A binder for this site must handle opposite charges at close quarters. The target, a DUF4357 domain-containing protein from Lachnospiraceae, presents strands and loops where lysines and arginines mingle with acidic residues and an exposed tryptophan. All structures and binding outcomes here come from computation, not measurement.

Target sequence: MRVRLKTRNSNVWAEGVYSKDKFIVKAGGKIRKDFSQHVRGGKAALSYRKNKEYVDGDGNIIKDCEFKSPSTAAQFVTGTSINGMLAWKTKDGKSLKASVAEE

Starting antibody Fv: VH: QVQLQESGPGLVKPSETLSLTCTVSGYSILHLRRSGWIRQPPGKGLEWIGSIYRSGSTNYNPSLKTRVTISVDTSKNQFSLKLSSVTAADTAVYYCARSLFYESLFSDRPRTRIDIWGQGTMVTVSS VL: QSALTQPPSASGSPGQSVTISCTGTSSDIGDSDSVSWYQQHPGKAPKLMIYEVDMRPSGVPDRFSGSKSGNTASLTVSGLQAEDEADYYCSSLTSSNVVVFGGGTKLTVL

A model of the two together, with the target as the first chain:
């Protein structure tokens, strides 16, 4: 399932693929450079953000990043706690939550 | 911090081959998706010469395609430009550059930007 | 070769806004998500100011903004400052993955 996350100001965005057991954030997007120090459970998100193979010094995603959940992937992009099932949208603008509920 | 630096002869004779090297520092060239060359004749605009992908595939400006070769030397963290059969029209500042390049899941066309430029090197074609 | 058309010059007074246009075909601008803008001061390399129509890299002031309508992309510089005096180039990725540039616009701050 192909999805996108884009913040209101358009400076933070990514495209992703949601499948049954993983979420892939595709290269090409941009993360928020600041990461909230109070975000719990963000080990995978923080690990990718600190690895110059995956994220450059300007916050560009330069290699695909794999996560176990949409929420951790959204945290990687936004640098904040966020509900990935609501934040990631399909081409039609539906959330992952809405799209899974229709199955 | 990624830096790009052009090197090569500043003077090339007509009909010979212009040869430039771009040295990449602060980053592995294996992590660059697209590397390329842009030139600017004195007092004129920017002209894209071509790009090379990490795969080794190349894409060249159609107006220069028959004379251009771009290659990568991963062991030296470098990529290079060769432009054959030069004339005075090839006199320009030559920039090497990094391009971010990716396929879009929501568009049939890839997306790109040139986010890091070398400082440029002047090459003059003269007898 | 300028596949994209820009005005050769633009000007404005300090504090004002200036918009620079970049016009191409539907293939080169209208359908392209990879419209970029570069600033070049004399003797310097170009600097990326806007990418993907309206995105700003880190370190670029928010007074630089981009937009696209039909086959015309626009760079708007608000709150003009003396240091904004430079050449500005638009660029796009064509349907054949060729990078094209506009002819450039010299922005003068009066």
């Amino acid at each position: 399932m192909r999805v996108r996350l884009k913040t209101r100001n358009s400076n933070v965005w990514a495209e992703g693929v949601y499948s049954k057991d993983k979420f892939i954030v595709k290269a090409g997007g941009k993360i928020r450079k600041d990461f909230s120090q109070h975000v719990r459970g963000g080990k995978a998100a923080l690990s990718y953000r600190k690895n110059k193979e995956y994220v450059d010094g300007d916050g560009n995603i330069i290699k695909d990043c794999e996560f176990k959940s949409p929420s951790t992937a959204a945290q990687f992009v936004t640098g904040t706690s966020i509900n990935g099932m609501l934040a990631w949208k399909t081409k039609d603008g539906k959330s992952l939550k809405a799209s899974v509920a229709e199955e | 911090q990624v830096q790009l630096q052009e090197s090569g002869p500043g003077l090339v004779k007509p009909s010979e081959t212009l040869s430039l090297t771009c040295t990449v520092s602060g980053y592995s060239i294996l992590h660059l998706r697209r590397s390329g060359w842009i030139r600017q004749p004195p007092g004129k605009g920017l002209e894209w010469i071509g790009s090379i992908y990490r795969s080794g595939s190349t894409n060249y400006n159609p107006s220069l395609k028959t004379r251009v070769t771009i290659s990568v030397d991963t062991s030296k963290n470098q990529f290079s430009l060769k432009l054959s059969s030069v004339t005075a029209a090839d006199t320009a500042v030559y920039y090497c550059a990094r391009s971010l390049f990716y396929e879009s899941l929501f568009s049939d066309r890839p997306r790109t930007r040139i986010d890091i430029w070398g400082q440029g090197t002047m090459v003059t074609v003269s007898s | 070769q300028s596949a994209l058309t820009q005005p050769p010059s633009a000007s404005g007074s300090p504090g004002q806004s200036v918009t620079i246009s970049c016009t191409g075909t539907s293939s080169d601008i209208g359908d392209s998500d990879s419209v970029s803008w570069y600033q070049q001061h004399p003797g310097k390399a170009p600097k990326l100011m806007i990418y993907e129509v309206d995105m700003r890299p880190s370190g670029v002031p928010d007074r630089f903004s981009g937009s696209k309508s039909g086959n015309t992309a626009s760079l708007t510089v608000s709150g003009l400052q003396a240091e904004d005096e430079a050449d500005y180039y638009c660029s796009s990725l064509t349907s054949s993955n060729v990078v094209v540039f506009g002819g450039g616009t010299k922005l003068t701050v009066l």

Numbering is sequential along each chain. Each candidate is built on and compared with the baseline, the best design so far.

## Candidate 1: heavy-chain 33

The edit is R to L at heavy-chain position 33, in CDR-H1, where arginine grazes target A27 and I62. This variant is a stronger predicted binder and becomes the baseline. Leucine only brushes I62, and heavy-chain Y102 loses its contact with target A27 and hydrogen bond to G28. Contacts do not explain the gain, though shedding positive charge near a lysine-rich surface may help.

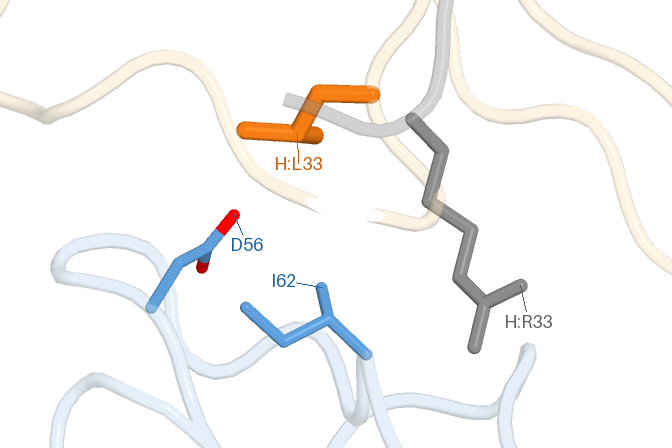
Heavy-chain R33L near D56 and I62, with the old binder overlaid on the new pose: old side chain gray, new orange, target residues blue. Each close-up shows one of several predicted models, with close polar atoms joined by dashes; the text goes by what most predictions agree on, which may be fewer bonds.

## Candidate 2: heavy-chain 31, light-chain 57

The edits are H to Y at heavy-chain position 31, which now just reaches target I62, and P to M at light-chain position 57, which has no steady contact. The pair improves predicted binding and is carried forward. Y31 packs against target K52 and E53, while M57 skims N11 and K30. The larger ring may cover the loop better, but neither edit is tested alone.

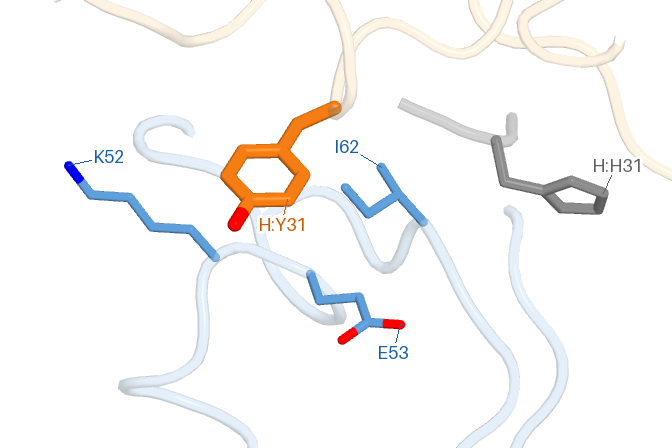
Heavy-chain H31Y near target K52, E53 and I62, with the old binder overlaid on the new pose.

## Candidate 3: heavy-chain 102

In CDR-H3, Y to F at heavy-chain position 102 alters a ring resting on target W13 and G28. The variant is expected to bind on par with the baseline, which stays. Phenylalanine lies against A27, G28 and I62 instead, suggesting that the hydroxyl is dispensable.

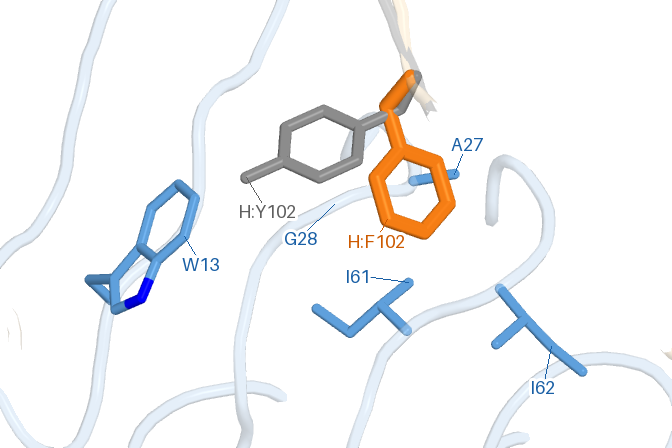
Heavy-chain Y102F with target W13, A27, G28 and I62.

## Candidate 4: heavy-chain 106

F to L at heavy-chain position 106 replaces a ring spanning target R2, V3, R4, E15 and K91. This variant is a weaker predicted binder and is dropped. Leucine reaches only R4. A broad aromatic face probably suits these long side chains, offering packing for their carbon stems and attraction for their positive tips.

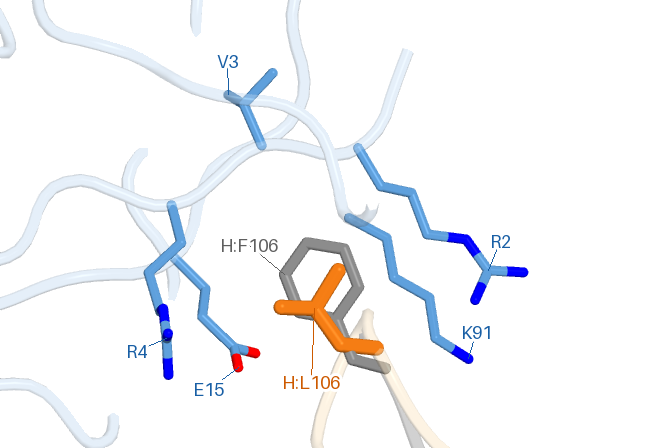
Heavy-chain F106L with target R2, V3, R4, E15 and K91.

## Candidate 5: light-chain 51 and 54

Y to W at light-chain position 51 changes a framework residue hydrogen-bonded to target W13. With it comes D to R at light-chain position 54, which grazes target K6. Together they impair predicted binding and are discarded. W51 packs on W13 without the hydrogen bond, and R54 finds no steady partner. Either the lost bond or positive charge near K6 could be responsible.

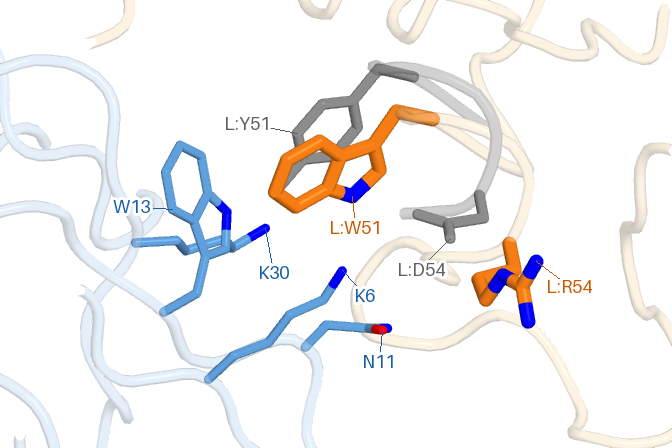
Light-chain Y51W and D54R with target K6, N11, W13 and K30.

## Candidate 6: heavy-chain 27 and 105

The edits are Y to F at heavy-chain position 27 and L to I at 105. Y27 packs on target K52 and D56 and hydrogen-bonds to the K52 backbone. L105 lies across target R2, E15, G16, V17 and K26, its backbone bonding to R2 and E15. Binding is expected to match the baseline, so neither edit is kept. F27 loses the hydrogen bond but adds I62, and I105 preserves leucine's contacts, consistent with conservative substitutions.

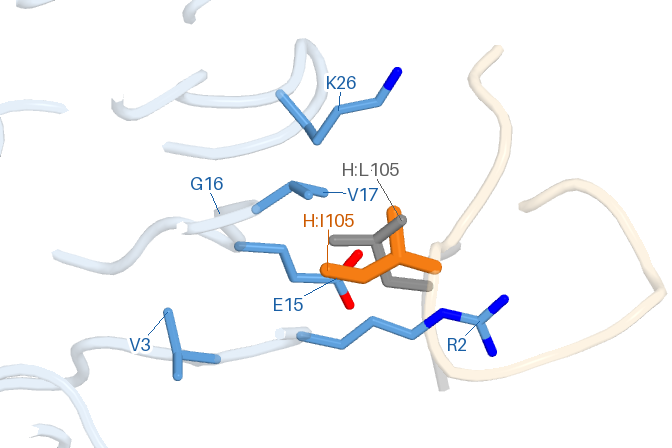
Heavy-chain L105I with target R2, E15, G16, V17 and K26.

## Candidate 7: heavy-chain 98 and 105

R to H at heavy-chain position 98, whose arginine forms a salt bridge with target D56, accompanies L to I at 105, on the same strand patch as before. This variant is a far weaker predicted binder and is set aside. Histidine, shorter and mostly neutral, makes no steady contact. I105 again keeps its contacts and seemed tolerated earlier, so the lost salt bridge is the likely cause.

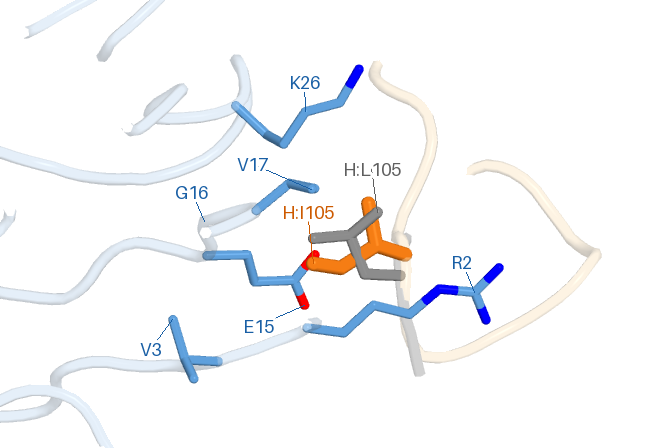
Heavy-chain L105I beside target R2, E15, V17 and K26.

## Candidate 8: heavy-chain 31 and 113

The edits are Y to E at heavy-chain position 31, which rests on target K52 and E53, and R to L at 113, which hydrogen-bonds to target N60 and the G28 backbone. They sharply impair predicted binding and are dropped. No reliable pose emerges, so explanations are tentative: glutamate might repel target E53, and leucine cannot supply arginine's hydrogen bonds.

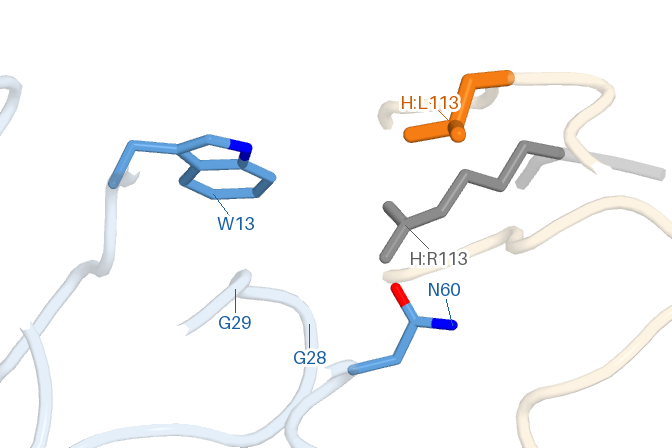
Heavy-chain R113L with target W13, G28, G29 and N60.

## Candidate 9: heavy-chain 53, light-chain 55

Y to E at heavy-chain position 53, a CDR-H2 residue without steady contact, is paired with M to R at light-chain position 55, a CDR-L2 residue packing on target K6 and W13. The variant is expected to bind more strongly and becomes the baseline. The glutamate still has no partner. R55 keeps W13 and hydrogen-bonds to the target S10 backbone, while light-chain Y51 and S58 gain bonds to target N11. This network may explain the gain, although the glutamate's charge could contribute.

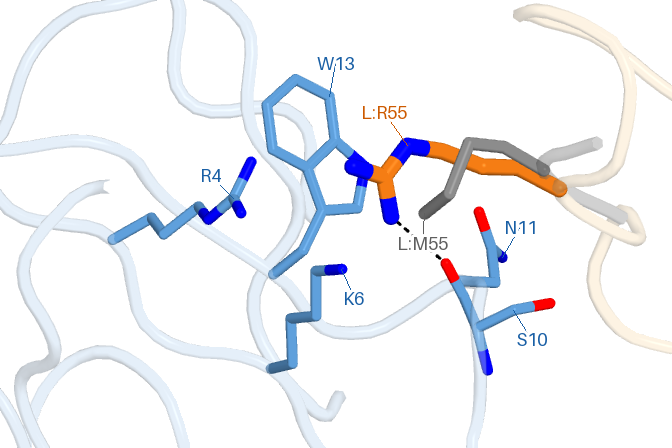
Light-chain M55R with target K6, S10, N11 and W13.

## Candidate 10: heavy-chain 100 and 106

L to I at heavy-chain position 100, which contacts target N60, comes with F to R at 106, the ring spanning target R2, V3, R4, E15 and K91. This variant is a weaker predicted binder and is not kept. I100 retains N60, but R106 loses the packing and sits near positively charged R4. As with leucine there, losing the ring probably hurts.

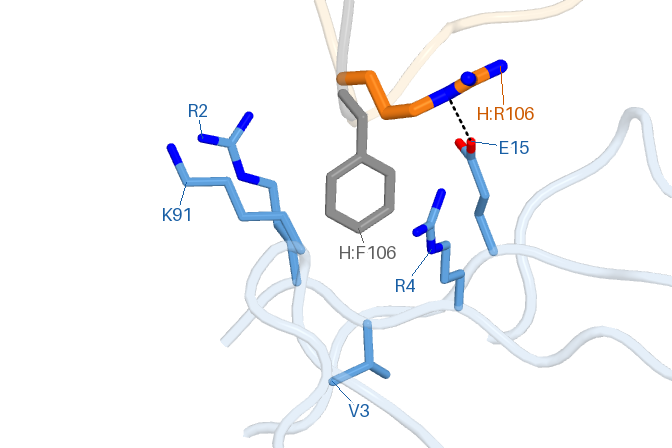
Heavy-chain F106R with target R2, V3, R4, E15 and K91.

## Candidate 11: heavy-chain 104

S to K at heavy-chain position 104 replaces a serine hydrogen-bonded to target E15. The edit doesn't appreciably move predicted binding, and the baseline stands. Lysine touches W13 and forms a salt bridge with E15, but heavy-chain R111 and F106 lose their own E15 contacts. The new bridge apparently just displaces existing interactions.

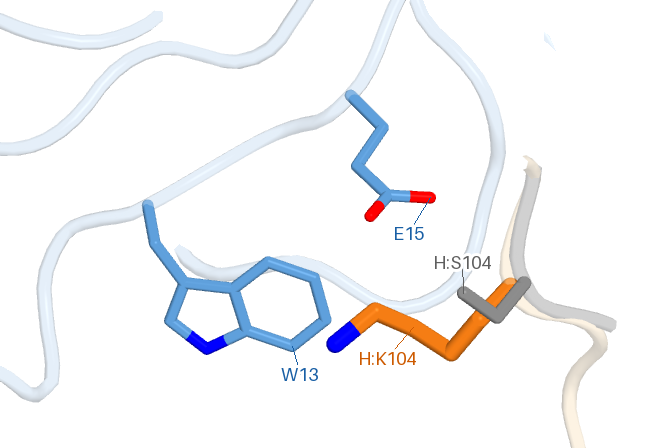
Heavy-chain S104K with target W13 and E15.

## Candidate 12: heavy-chain 27, light-chain 51

The edits are Y to K at heavy-chain position 27, which engages target K52 and D56, and Y to Q at light-chain position 51, which hydrogen-bonds to target N11 and W13 and packs on W13. Much weaker binding is expected, and both are discarded. Each replacement barely reaches the target, and light-chain R55 loses its bond to S10. Flexible chains seem poor substitutes for these rings, though the blame cannot be divided.

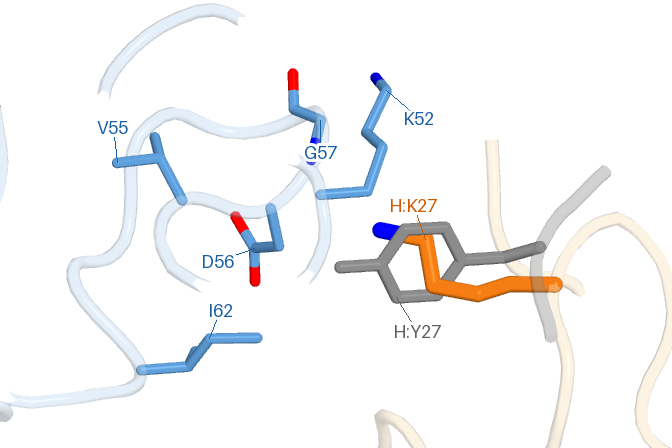
Heavy-chain Y27K with target K52, D56, G57 and I62.

## Candidate 13: heavy-chain 100 and 116

L to I at heavy-chain position 100, against target N60, is combined with I to L at 116, which grazes target D58. Predicted binding is essentially unchanged, so the baseline stays. I100 keeps N60, L116 loses contact, and heavy-chain R98 adds a salt bridge to D58. The apparent tolerance of I100 further implicates R106 in candidate 10.

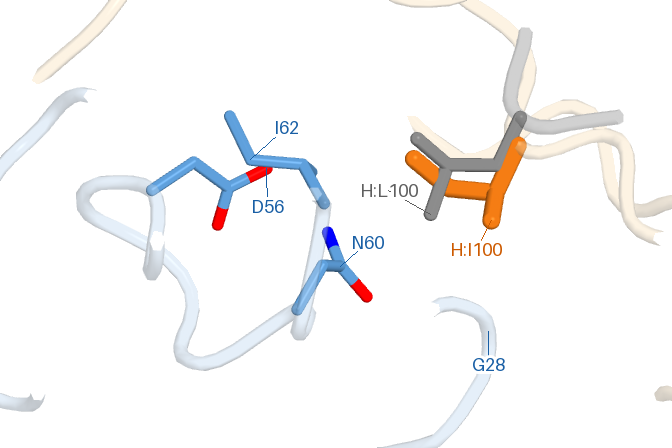
Heavy-chain L100I with target G28, D56, N60 and I62.

## Candidate 14: heavy-chain 33 and 105

The edits are L to Y at heavy-chain position 33, now packing on target I62, and L to Q at 105, which covers target R2, E15, G16, V17 and K26. They improve predicted binding and enter the baseline. Y33 packs on I62 and D56 and hydrogen-bonds to D56, while heavy-chain Y27 loses its contacts. Q105 gives up G16 and V17 but keeps the backbone bonds. Tyrosine may suit the mixed polar and nonpolar loop, and glutamine the charged strands; their shares are unresolved.

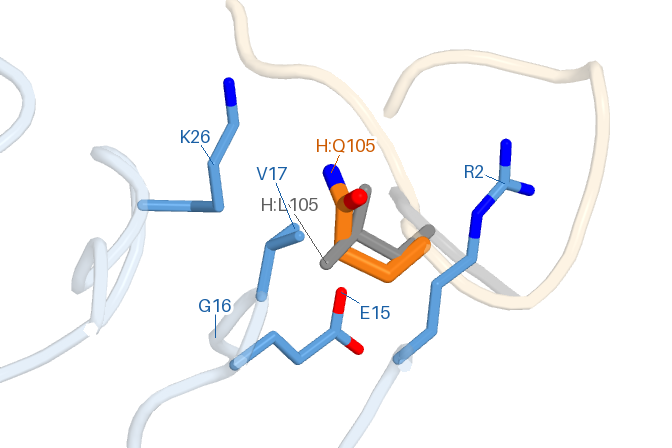
Heavy-chain L105Q with target R2, E15, G16, V17 and K26.

## Candidate 15: heavy-chain 105, light-chain 55

Q to L at heavy-chain position 105, against target R2, E15 and K26, joins R to M at light-chain position 55, against target S10 and W13. This double reversion is expected to bind more weakly and is dropped. Both residues pack more widely, but the S10 hydrogen bond disappears, as do heavy-chain Y31's contacts. At least one of the polar residues apparently offers more than extra packing does.

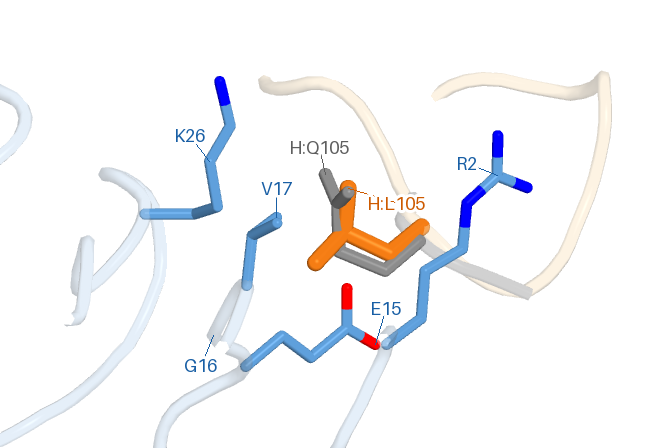
Heavy-chain Q105L with target R2, E15, G16, V17 and K26.

## Candidate 16: heavy-chain 105, light-chain 58

The edits are Q to D at heavy-chain position 105, among target R2, E15 and K26, and S to L at light-chain position 58, which grazes target N11. This variant is a far weaker predicted binder and is discarded. D105 forms salt bridges with R2 and K26 but sits near negative E15, and heavy-chain E103 loses its bridge to K26. L58 packs on target K33. Charge conflict is plausible, but the leucine could also contribute.

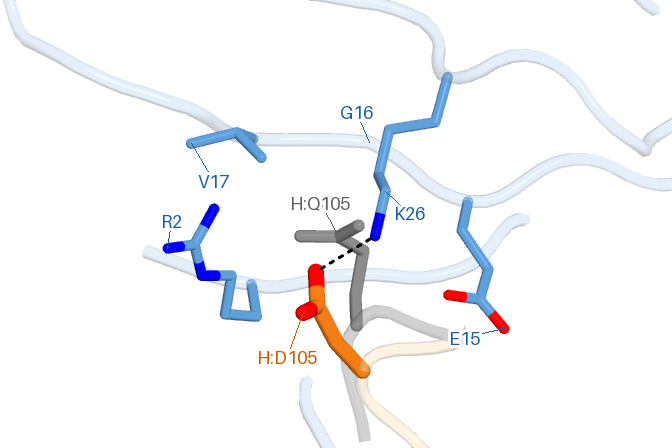
Heavy-chain Q105D with target R2, E15 and K26.

## What this target wants

Candidate 14 is the best overall, with a confidently modelled interface and far stronger predicted binding than the start. It carries heavy-chain H31Y, R33Y, Y53E and L105Q, plus light-chain M55R and P57M.

Final sequence: VH: QVQLQESGPGLVKPSETLSLTCTVSGYSILYLYRSGWIRQPPGKGLEWIGSIERSGSTNYNPSLKTRVTISVDTSKNQFSLKLSSVTAADTAVYYCARSLFYESQFSDRPRTRIDIWGQGTMVTVSS VL: QSALTQPPSASGSPGQSVTISCTGTSSDIGDSDSVSWYQQHPGKAPKLMIYEVDRRMSGVPDRFSGSKSGNTASLTVSGLQAEDEADYYCSSLTSSNVVVFGGGTKLTVL

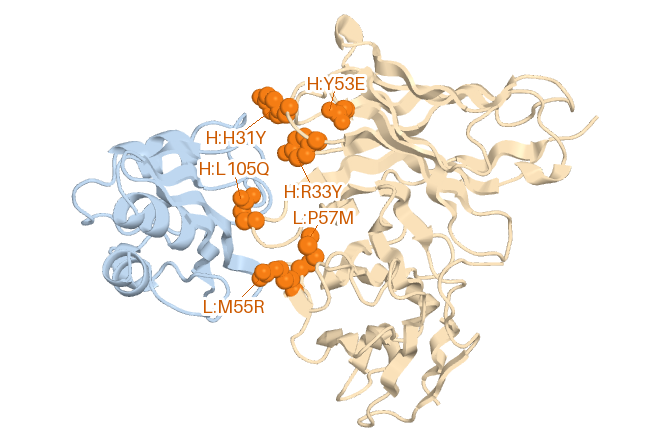
The final complex, with target pale blue, binder pale orange and side chains differing from the start as orange spheres.

On the heavy chain, the predictions favor aromatic F106 over the target's R2–R4 strand, R98 against target D56 and D58, and tyrosines at 31 and 33 along the loop from target K52 to I62. They favor neutral, polar Q105, with its backbone bonded to target R2 and E15, and retaining R113 for hydrogen bonds to target G28 and N60. Position 102 accepts either Y or F. On the light chain, they favor Y51 and R55, which combine packing on target W13 with hydrogen bonds in and around the S10–N11 region. Only the preferences at heavy-chain 102 and 106, and the move away from arginine at 33, rest on single edits.

The predictions argue against removing the ring at heavy-chain 106, losing the arginine at 98, or placing charges beside like charges. New salt bridges offer no assured gain when they take a partner from a neighboring residue.